Designing a minibinder for a YbjN domain-containing protein

Target, a YbjN domain-containing protein from Chloroflexota: MGYDGPSGKVEGGEKSHAPAGEASGLQAFAVLGQFLEEDGWFPQRVEDKFAYRTYYHGEHGGMLCYALIRVDWQKFLFYAIAPFNVAEEKRPAVAEYITRANYGLPIGNFEMDYSDGEVRYRCSLDFEGVALTPSLVKNIAYPAVYTMDYYLPGLMKVVFGDHSPLEAIEEVERGVKPPAAEEVEGSRR

Starting minibinder, 91 residues: MKKSFIEYLLNSTDYREIKFFIESMIDVFEFLINLYEEEGKEDSEKYKEYKEMLEIAEELKKELEENDDVDSESFKYLLDYLGENGIVFED

The two are predicted to dock like this:
């Protein structure tokens, strides 16, 4: 199912503060790179893509991250990837675990690639018509890594231990969902 | 399909990437060791395996910090264990 970009939208007599689509996307990629460098993420440019590979070390484990701009569509996407893949026999239990975790989260969601068991947290932002700012980048990137880190212990208990998904969720949440802006100290490196 | 992340790491010259991976695995093995201890599973084969893997990962981290290099045989042994036990990173 394709996403139709914002081409050709503002013409003829309108006063618009939105940047031109491709120029706005390129400027957003520059903002993204500068933010990651200045905030100490040590980003590595992904060859031939408007994307960076970076790393976050949370309280419960490290995660590989991808931060990318869909220049043509003015979308910013951030992925925090669990440090292991789920064995095939555990994928149904993990699917339940992440479904339970996702319910009620204010921004982003967990996903699992059923073909290889990769689990990731995905946050995204549509910045069509506005400039992507360092604050917007921060407010997408940090909820992704905080939420992955928060649920990581329960995920490991389901994948490697004997916990049911329900047991794992109940232990992790203790009756509350993580706030989107929770400040959990962790290594950014 | 995706390229094997294990193959990618074996050919990496970015010590930051290798160190990050090793530190992540230390965290995973420490968690699993503690989980097995809480569940009274210290006699299990998996517990012994996780303890061995943790020792290997800690030695590799020490080598990186001291020499900016890793023993490739030990690193491959760790990666092979992860692949055999369903712990696989994909691009």
């Amino acid at each position: 199912m394709g996403y139709d970009g914002p081409s050709g939208k503002v013409e003829g007599g309108e006063k618009s503060h939105a940047p031109a689509g491709e120029a706005s996307g390129l400027q957003a990629f520059a903002v993204l790179g500068q933010f990651l460098e200045e905030d100490g993420w040590f980003p590595q440019r992904v060859e031939d893509k408007f994307a960076y590979r970076t790393y976050y070390h949370g309280e419960h484990g490290g995660m590989l991250c991808y931060a990318l701009i869909r220049v043509d569509w003015q979308k910013f996407l951030f992925y925090a990837i669990a440090p292991f893949n789920v064995a095939e026999e555990k994928r149904p239990a993990v699917a339940e675990y992440i479904t339970r975790a996702n319910y009620g989260l204010p921004i982003g969601n967990f996903e699992m690639d059923y073909s290889d068991g990769e689990v990731r947290y995905r946050c995204s932002l549509d910045f069509e018509g506005v400039a992507l700012t360092p604050s917007l980048v921060k407010n997408i990137a940090y909820p992704a890594v905080y939420t992955m880190d928060y649920y990581l212990p329960g995920l490991m208990k389901v994948v490697f231990g004997d916990h049911s998904p329900l047991e794992a969720i109940e232990e992790v949440e203790r009756g509350v969902k993580p706030p989107a802006a929770e400040e959990v100290e962790g290594s950014r490196r | 399909m995706k390229k094997s992340f294990i193959e990618y790491l074996l050919n990496s010259t970015d010590y930051r990437e290798i160190k990050f991976f090793i530190e992540s695995m230390i965290d995973v093995f420490e968690f699993l060791i503690n989980l097995y201890e809480e569940e009274g599973k210290e006699d299990s084969e998996k517990y012994k395996e996780y303890k061995e893997m943790l020792e290997i990962a800690e030695e590799l981290k020490k080598e990186l910090e001291e020499n900016d290099d890793v023993d490739s045989e030990s690193f491959k042994y760790l990666l092979d264990y992860l692949g055999e036990n369903g712990i696989v990173f994909e691009d």

The binder's helix 2 lies across the target's strand residues R53, Y55 and H57 and its helical residues P153, M156, K157 and F160, with binder loops reaching the site's edges. All structures and binding effects here are computed predictions, and none has been measured. Each design mutates the parent sequence, meaning the best binder so far.

1. Y77, in binder helix 4, has no steady contact with the target. What does Y77E do? Prediction: Affinity is expected to stay about the same. Glutamate makes no lasting contact either, and the parent sequence stays.

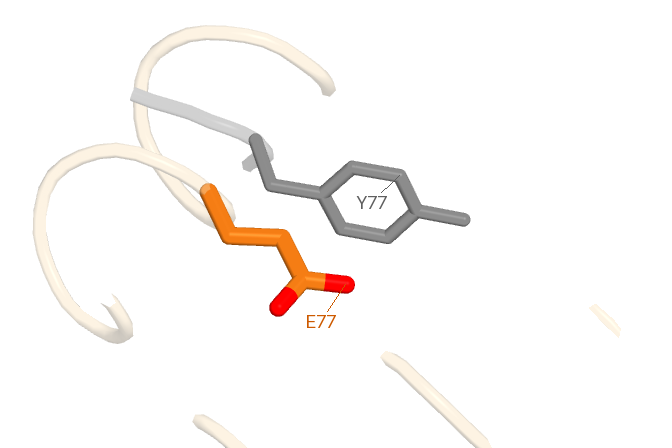
Y77E, with no target residue near enough to draw; close-ups show the old side chain in gray, the new in orange and target residues in blue. The close-ups each come from a single predicted structure, whose polar contacts are dashed; the description keeps to bonds found in a majority of the models.

2. The binder's loop residue D14 hydrogen-bonds to target Q44. How does D14E fare? Prediction: It is predicted to bind about equally well and is not kept. The longer acid only grazes Q44, suggesting that this bond contributes little.

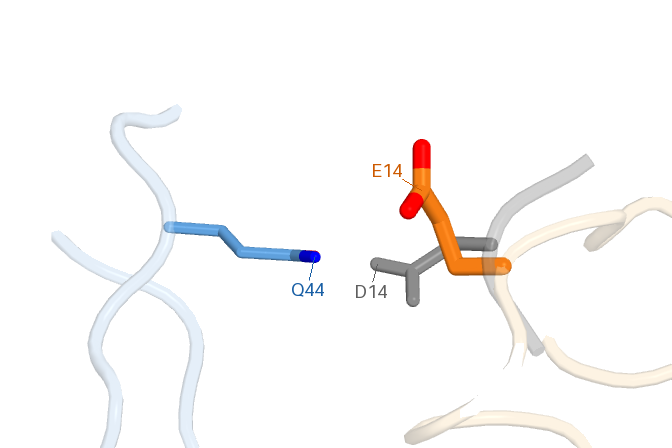
D14E beside target Q44.

3. R16, in helix 2, rests against the target's F42. What follows from R16Y? Prediction: Modelled binding is essentially unchanged, so R16 stays. Tyrosine also rests on F42, while binder E17 loses its salt bridge to target R53 at no evident net cost.

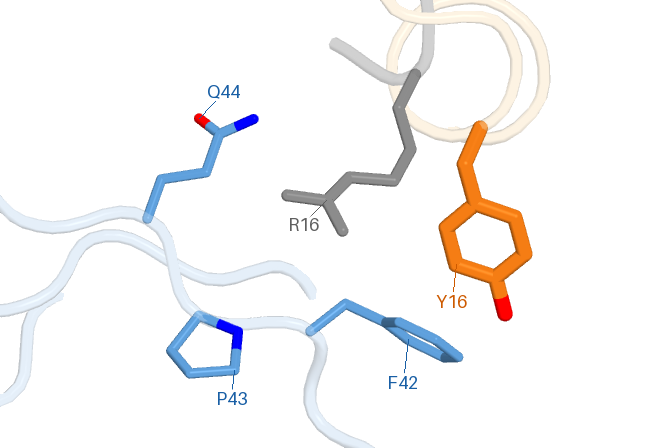
R16Y with target F42, P43 and Q44.

4. F31, in helix 2, sits on target P153, M156 and K157. What is the effect of F31Y? Prediction: The mutation is predicted to destabilize the complex and is dropped. Tyrosine keeps those contacts and hydrogen-bonds to the P153 backbone. That bond may not repay the cost of stripping water from a hydroxyl on a largely nonpolar patch.

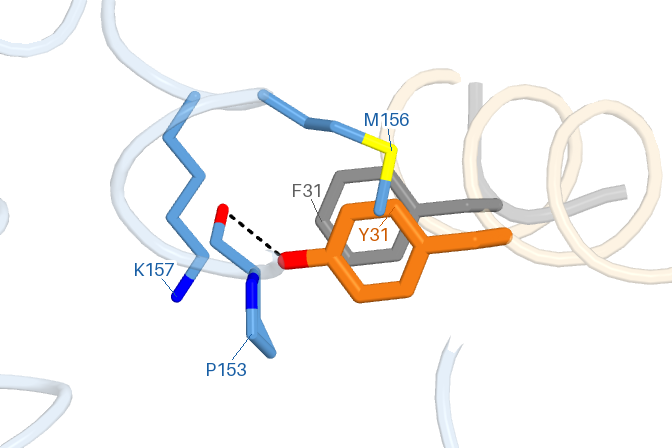
F31Y against target P153, M156 and K157.

5. E17, in helix 2, forms a salt bridge with target R53, and both hydrogen-bonds to and leans on target Y55. What happens when E17Q is combined with F31L, at the P153/M156/K157 patch? Prediction: This design is far less likely to bind, by the model, and is discarded. It has no reliable binding pose, so new contacts cannot be read. Losing the charge, the aromatic ring or both could be responsible.

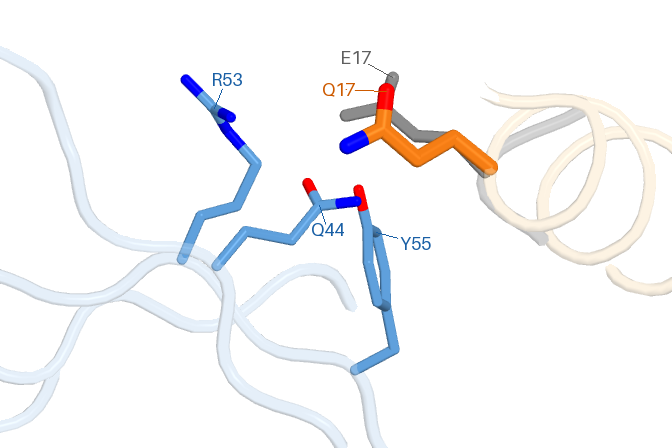
E17Q near target Q44, R53 and Y55, with the variant overlaid on the parent's pose.

6. F20, in helix 2, lies against target Y55, G62 and M63. How does F20M do together with F31Y? Prediction: The pair is expected to reduce affinity and is not adopted. Methionine touches target F42 and Y55 but leaves G62 and M63, and binder Y31 loses K157. Since F31Y alone is unfavorable, F20M cannot be singled out for blame.

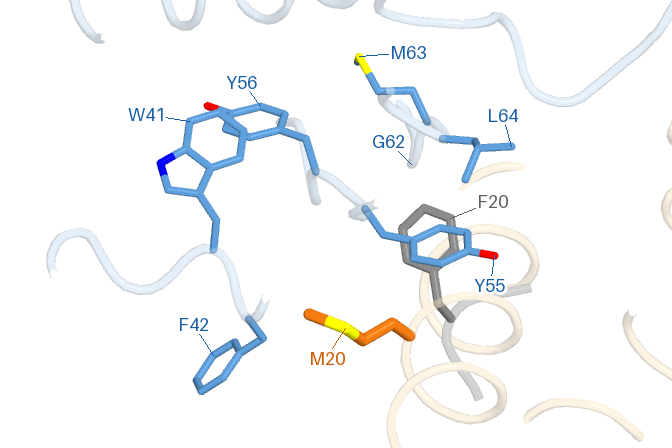
F20M among target F42, Y55, G62 and M63.

7. In helix 2, Y36 just brushes target F160, and E39 sits near the like-charged target D162. What do Y36W and E39D change? Prediction: Expected affinity holds level, and the parent sequence stands. Tryptophan gets no real purchase on F160, while the shorter aspartate has no lasting target contact.

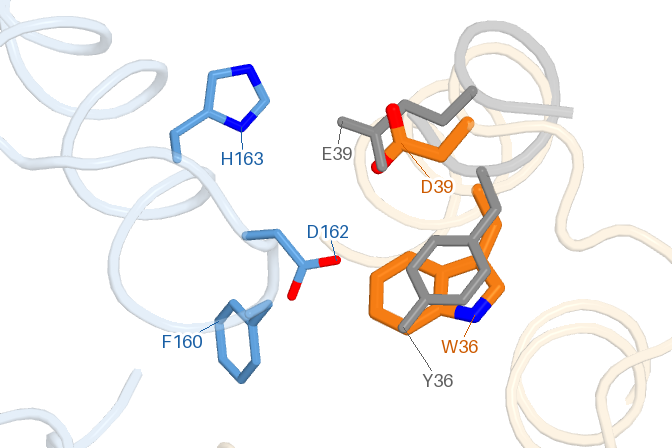
Y36W and E39D near target F160, D162 and H163.

8. The binder's C-terminal D91 makes no steady target contact. What comes of D91Y? Prediction: The complex is predicted to be about as stable, so D91 remains. Tyrosine settles on target R53, and binder F89 on target L64; the contacts do not explain why no benefit follows.

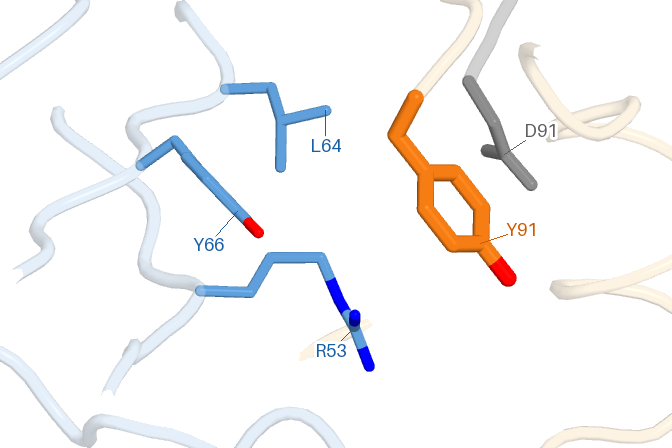
D91Y with target R53, L64 and Y66.

9. V88, in the binder's C-terminal loop, skims target F84 and N85. How does V88G fare? Prediction: It is expected to be a much stronger binder and becomes the parent sequence. G88 hydrogen-bonds backbone to backbone with target P83 and F84. Binder I87 leaves F84, but L35 gains target F160 and E39 bonds to the target's D162 backbone. Glycine's small size and flexibility probably let the main chains approach.

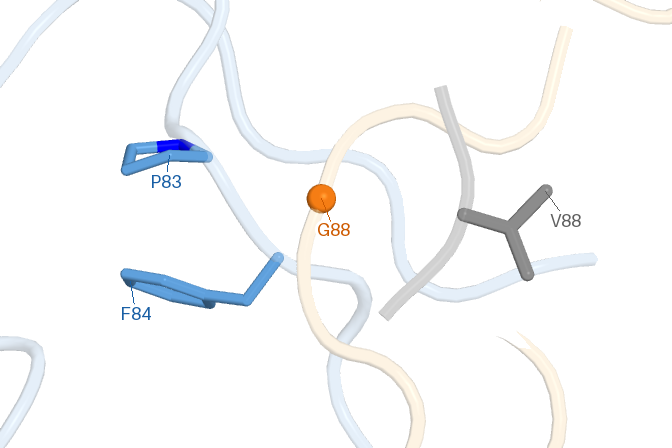
V88G beside target P83 and F84, with the old binder overlaid on the new pose.

10. Binder F31 covers target P153, M156 and K157. What does F31M do? Prediction: Binding is predicted to be similar, and F31 is retained. Methionine keeps M156 and trades the others for target H60. A flexible nonpolar side chain apparently can stand in for the ring.

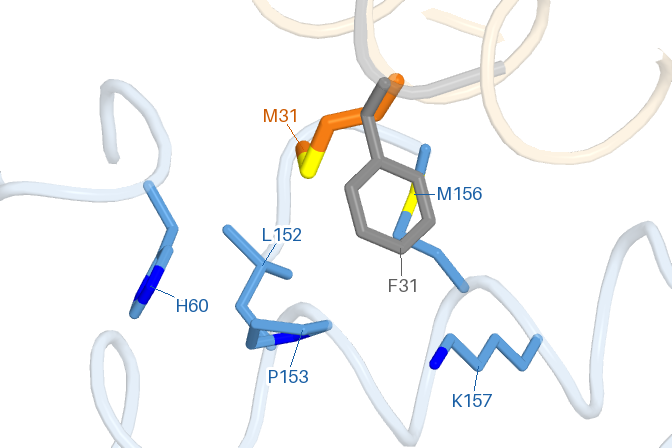
F31M among target H60, P153, M156 and K157.

11. Y8, in helix 1, hydrogen-bonds to and rests on target R53, while binder loop residue K41 forms a salt bridge with target D162. What follows from Y8Q with K41E? Prediction: The model finds binding about as likely, and neither is kept. Glutamine preserves the hydrogen bond, E41 loses the salt bridge, and binder F5 moves onto R53, perhaps compensating.

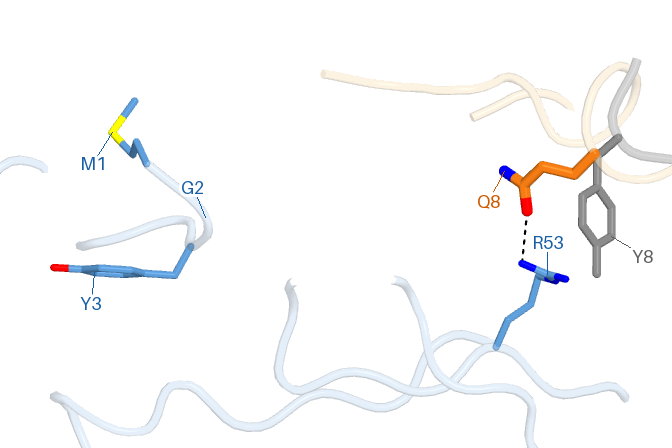
Y8Q with target Y3 and R53.

12. F5, in helix 1, contacts target L64, and Y50, in helix 3, grazes target F160. What is the effect of F5Y with Y50F? Prediction: Together they are expected to enhance affinity, and both join V88G in the parent sequence. Y5 keeps L64, adds target R53 and hydrogen-bonds to target Y55, while F50 settles against F160. The pose shifts, and binder M1 bonds through its backbone to target N85 and E118. A hydroxyl plausibly suits the polar strand residues and a bare ring suits F160, though neither mutation is tested alone.

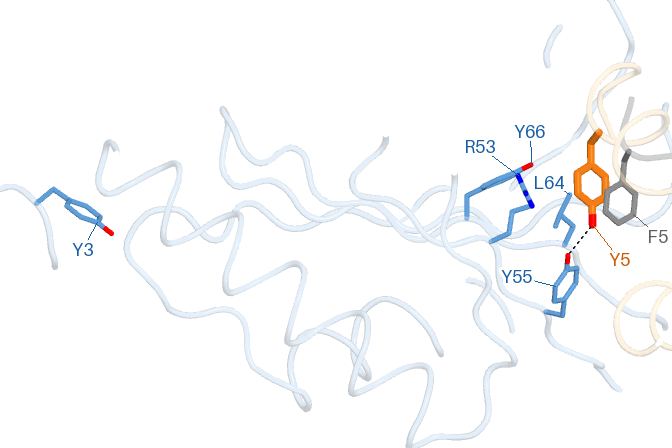
F5Y with target R53, Y55 and L64.

13. L35, in helix 2, lies against target K157. How does L35N do? Prediction: It is predicted to bind far worse and is rejected. Asparagine still touches K157 and adds a hydrogen bond, but the pose shifts, breaking the binder's M1 bonds and Y5's contact with target R53. Leucine probably suits the lysine's hydrocarbon stem better, and asparagine also tends to weaken helices.

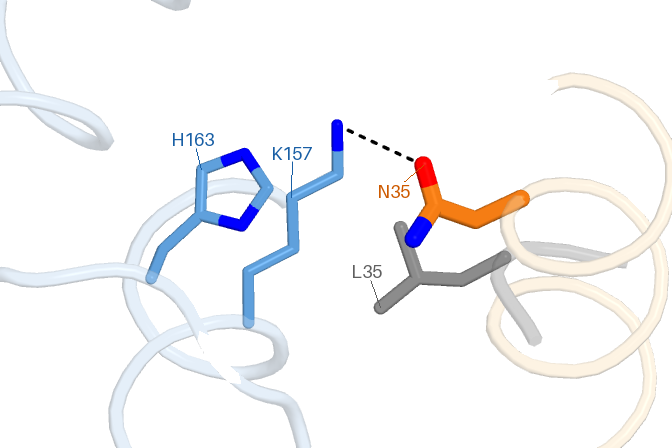
L35N near target K157 and H163.

14. G83, in binder helix 4, lightly touches target N85. What happens with G83K? Prediction: A weaker binder is expected, so glycine stays. Lysine finds no steady partner, the pose moves, and binder M1 loses its backbone bonds. The added bulk may disfavor the parent's fit, though the contacts show no direct cause.

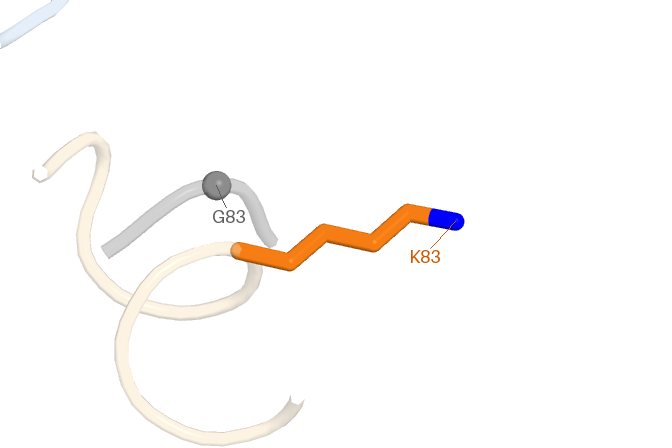
G83K, with the old binder overlaid on the new pose and no target residue near enough to draw.

15. The binder's N-terminal M1 bonds through its backbone to target N85 and E118. L82, in helix 4, rests on target F84 and shares a backbone hydrogen bond with N85. What do M1R and L82Q do? Prediction: They are predicted to destabilize the complex greatly and are not kept. Neither new residue holds a contact, and in the shifted pose binder K2 loses its salt bridges to target D113 and D116. Either polar replacement could be unseating this edge.

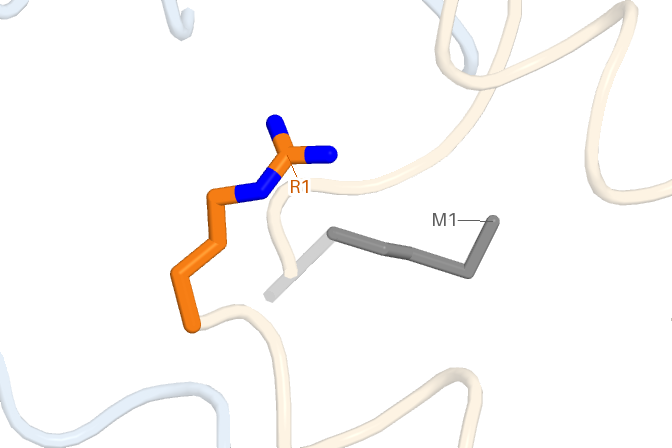
M1R, with the old binder overlaid on the new pose and no target residue near enough to draw.

The best overall is design 12, which carries F5Y, Y50F and V88G. It is predicted to bind far better than the starting minibinder, with a confidently modelled interface.

Final sequence: MKKSYIEYLLNSTDYREIKFFIESMIDVFEFLINLYEEEGKEDSEKYKEFKEMLEIAEELKKELEENDDVDSESFKYLLDYLGENGIGFED

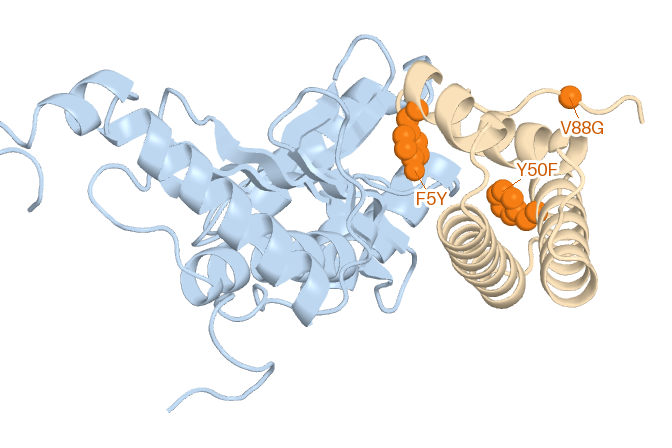
The final complex, with the target pale blue, the binder pale orange and side chains that differ from the start as orange spheres.

The predictions favor nonpolar side chains against the target's P153–F160 helix: phenylalanine or methionine at binder position 31 and leucine at 35. They also favor glycine at 88, whose backbone bonds appear when it is introduced but are not seen in the final model, and Y5 with F50 as a pair, facing target Y55 and F160 respectively.

In the final model, binder E17 and F20 engage target Y55, K2 pairs with the acidic D113, D116 and E118, and M1 and L82 hold target N85. None of these is mutated alone, so keeping them is a cautious choice. The predictions argue against tyrosine at 31, asparagine at 35, lysine at 83, and the pairs E17Q/F31L and M1R/L82Q. An added hydrogen bond on the target's nonpolar helical patch is no guarantee of better predicted binding.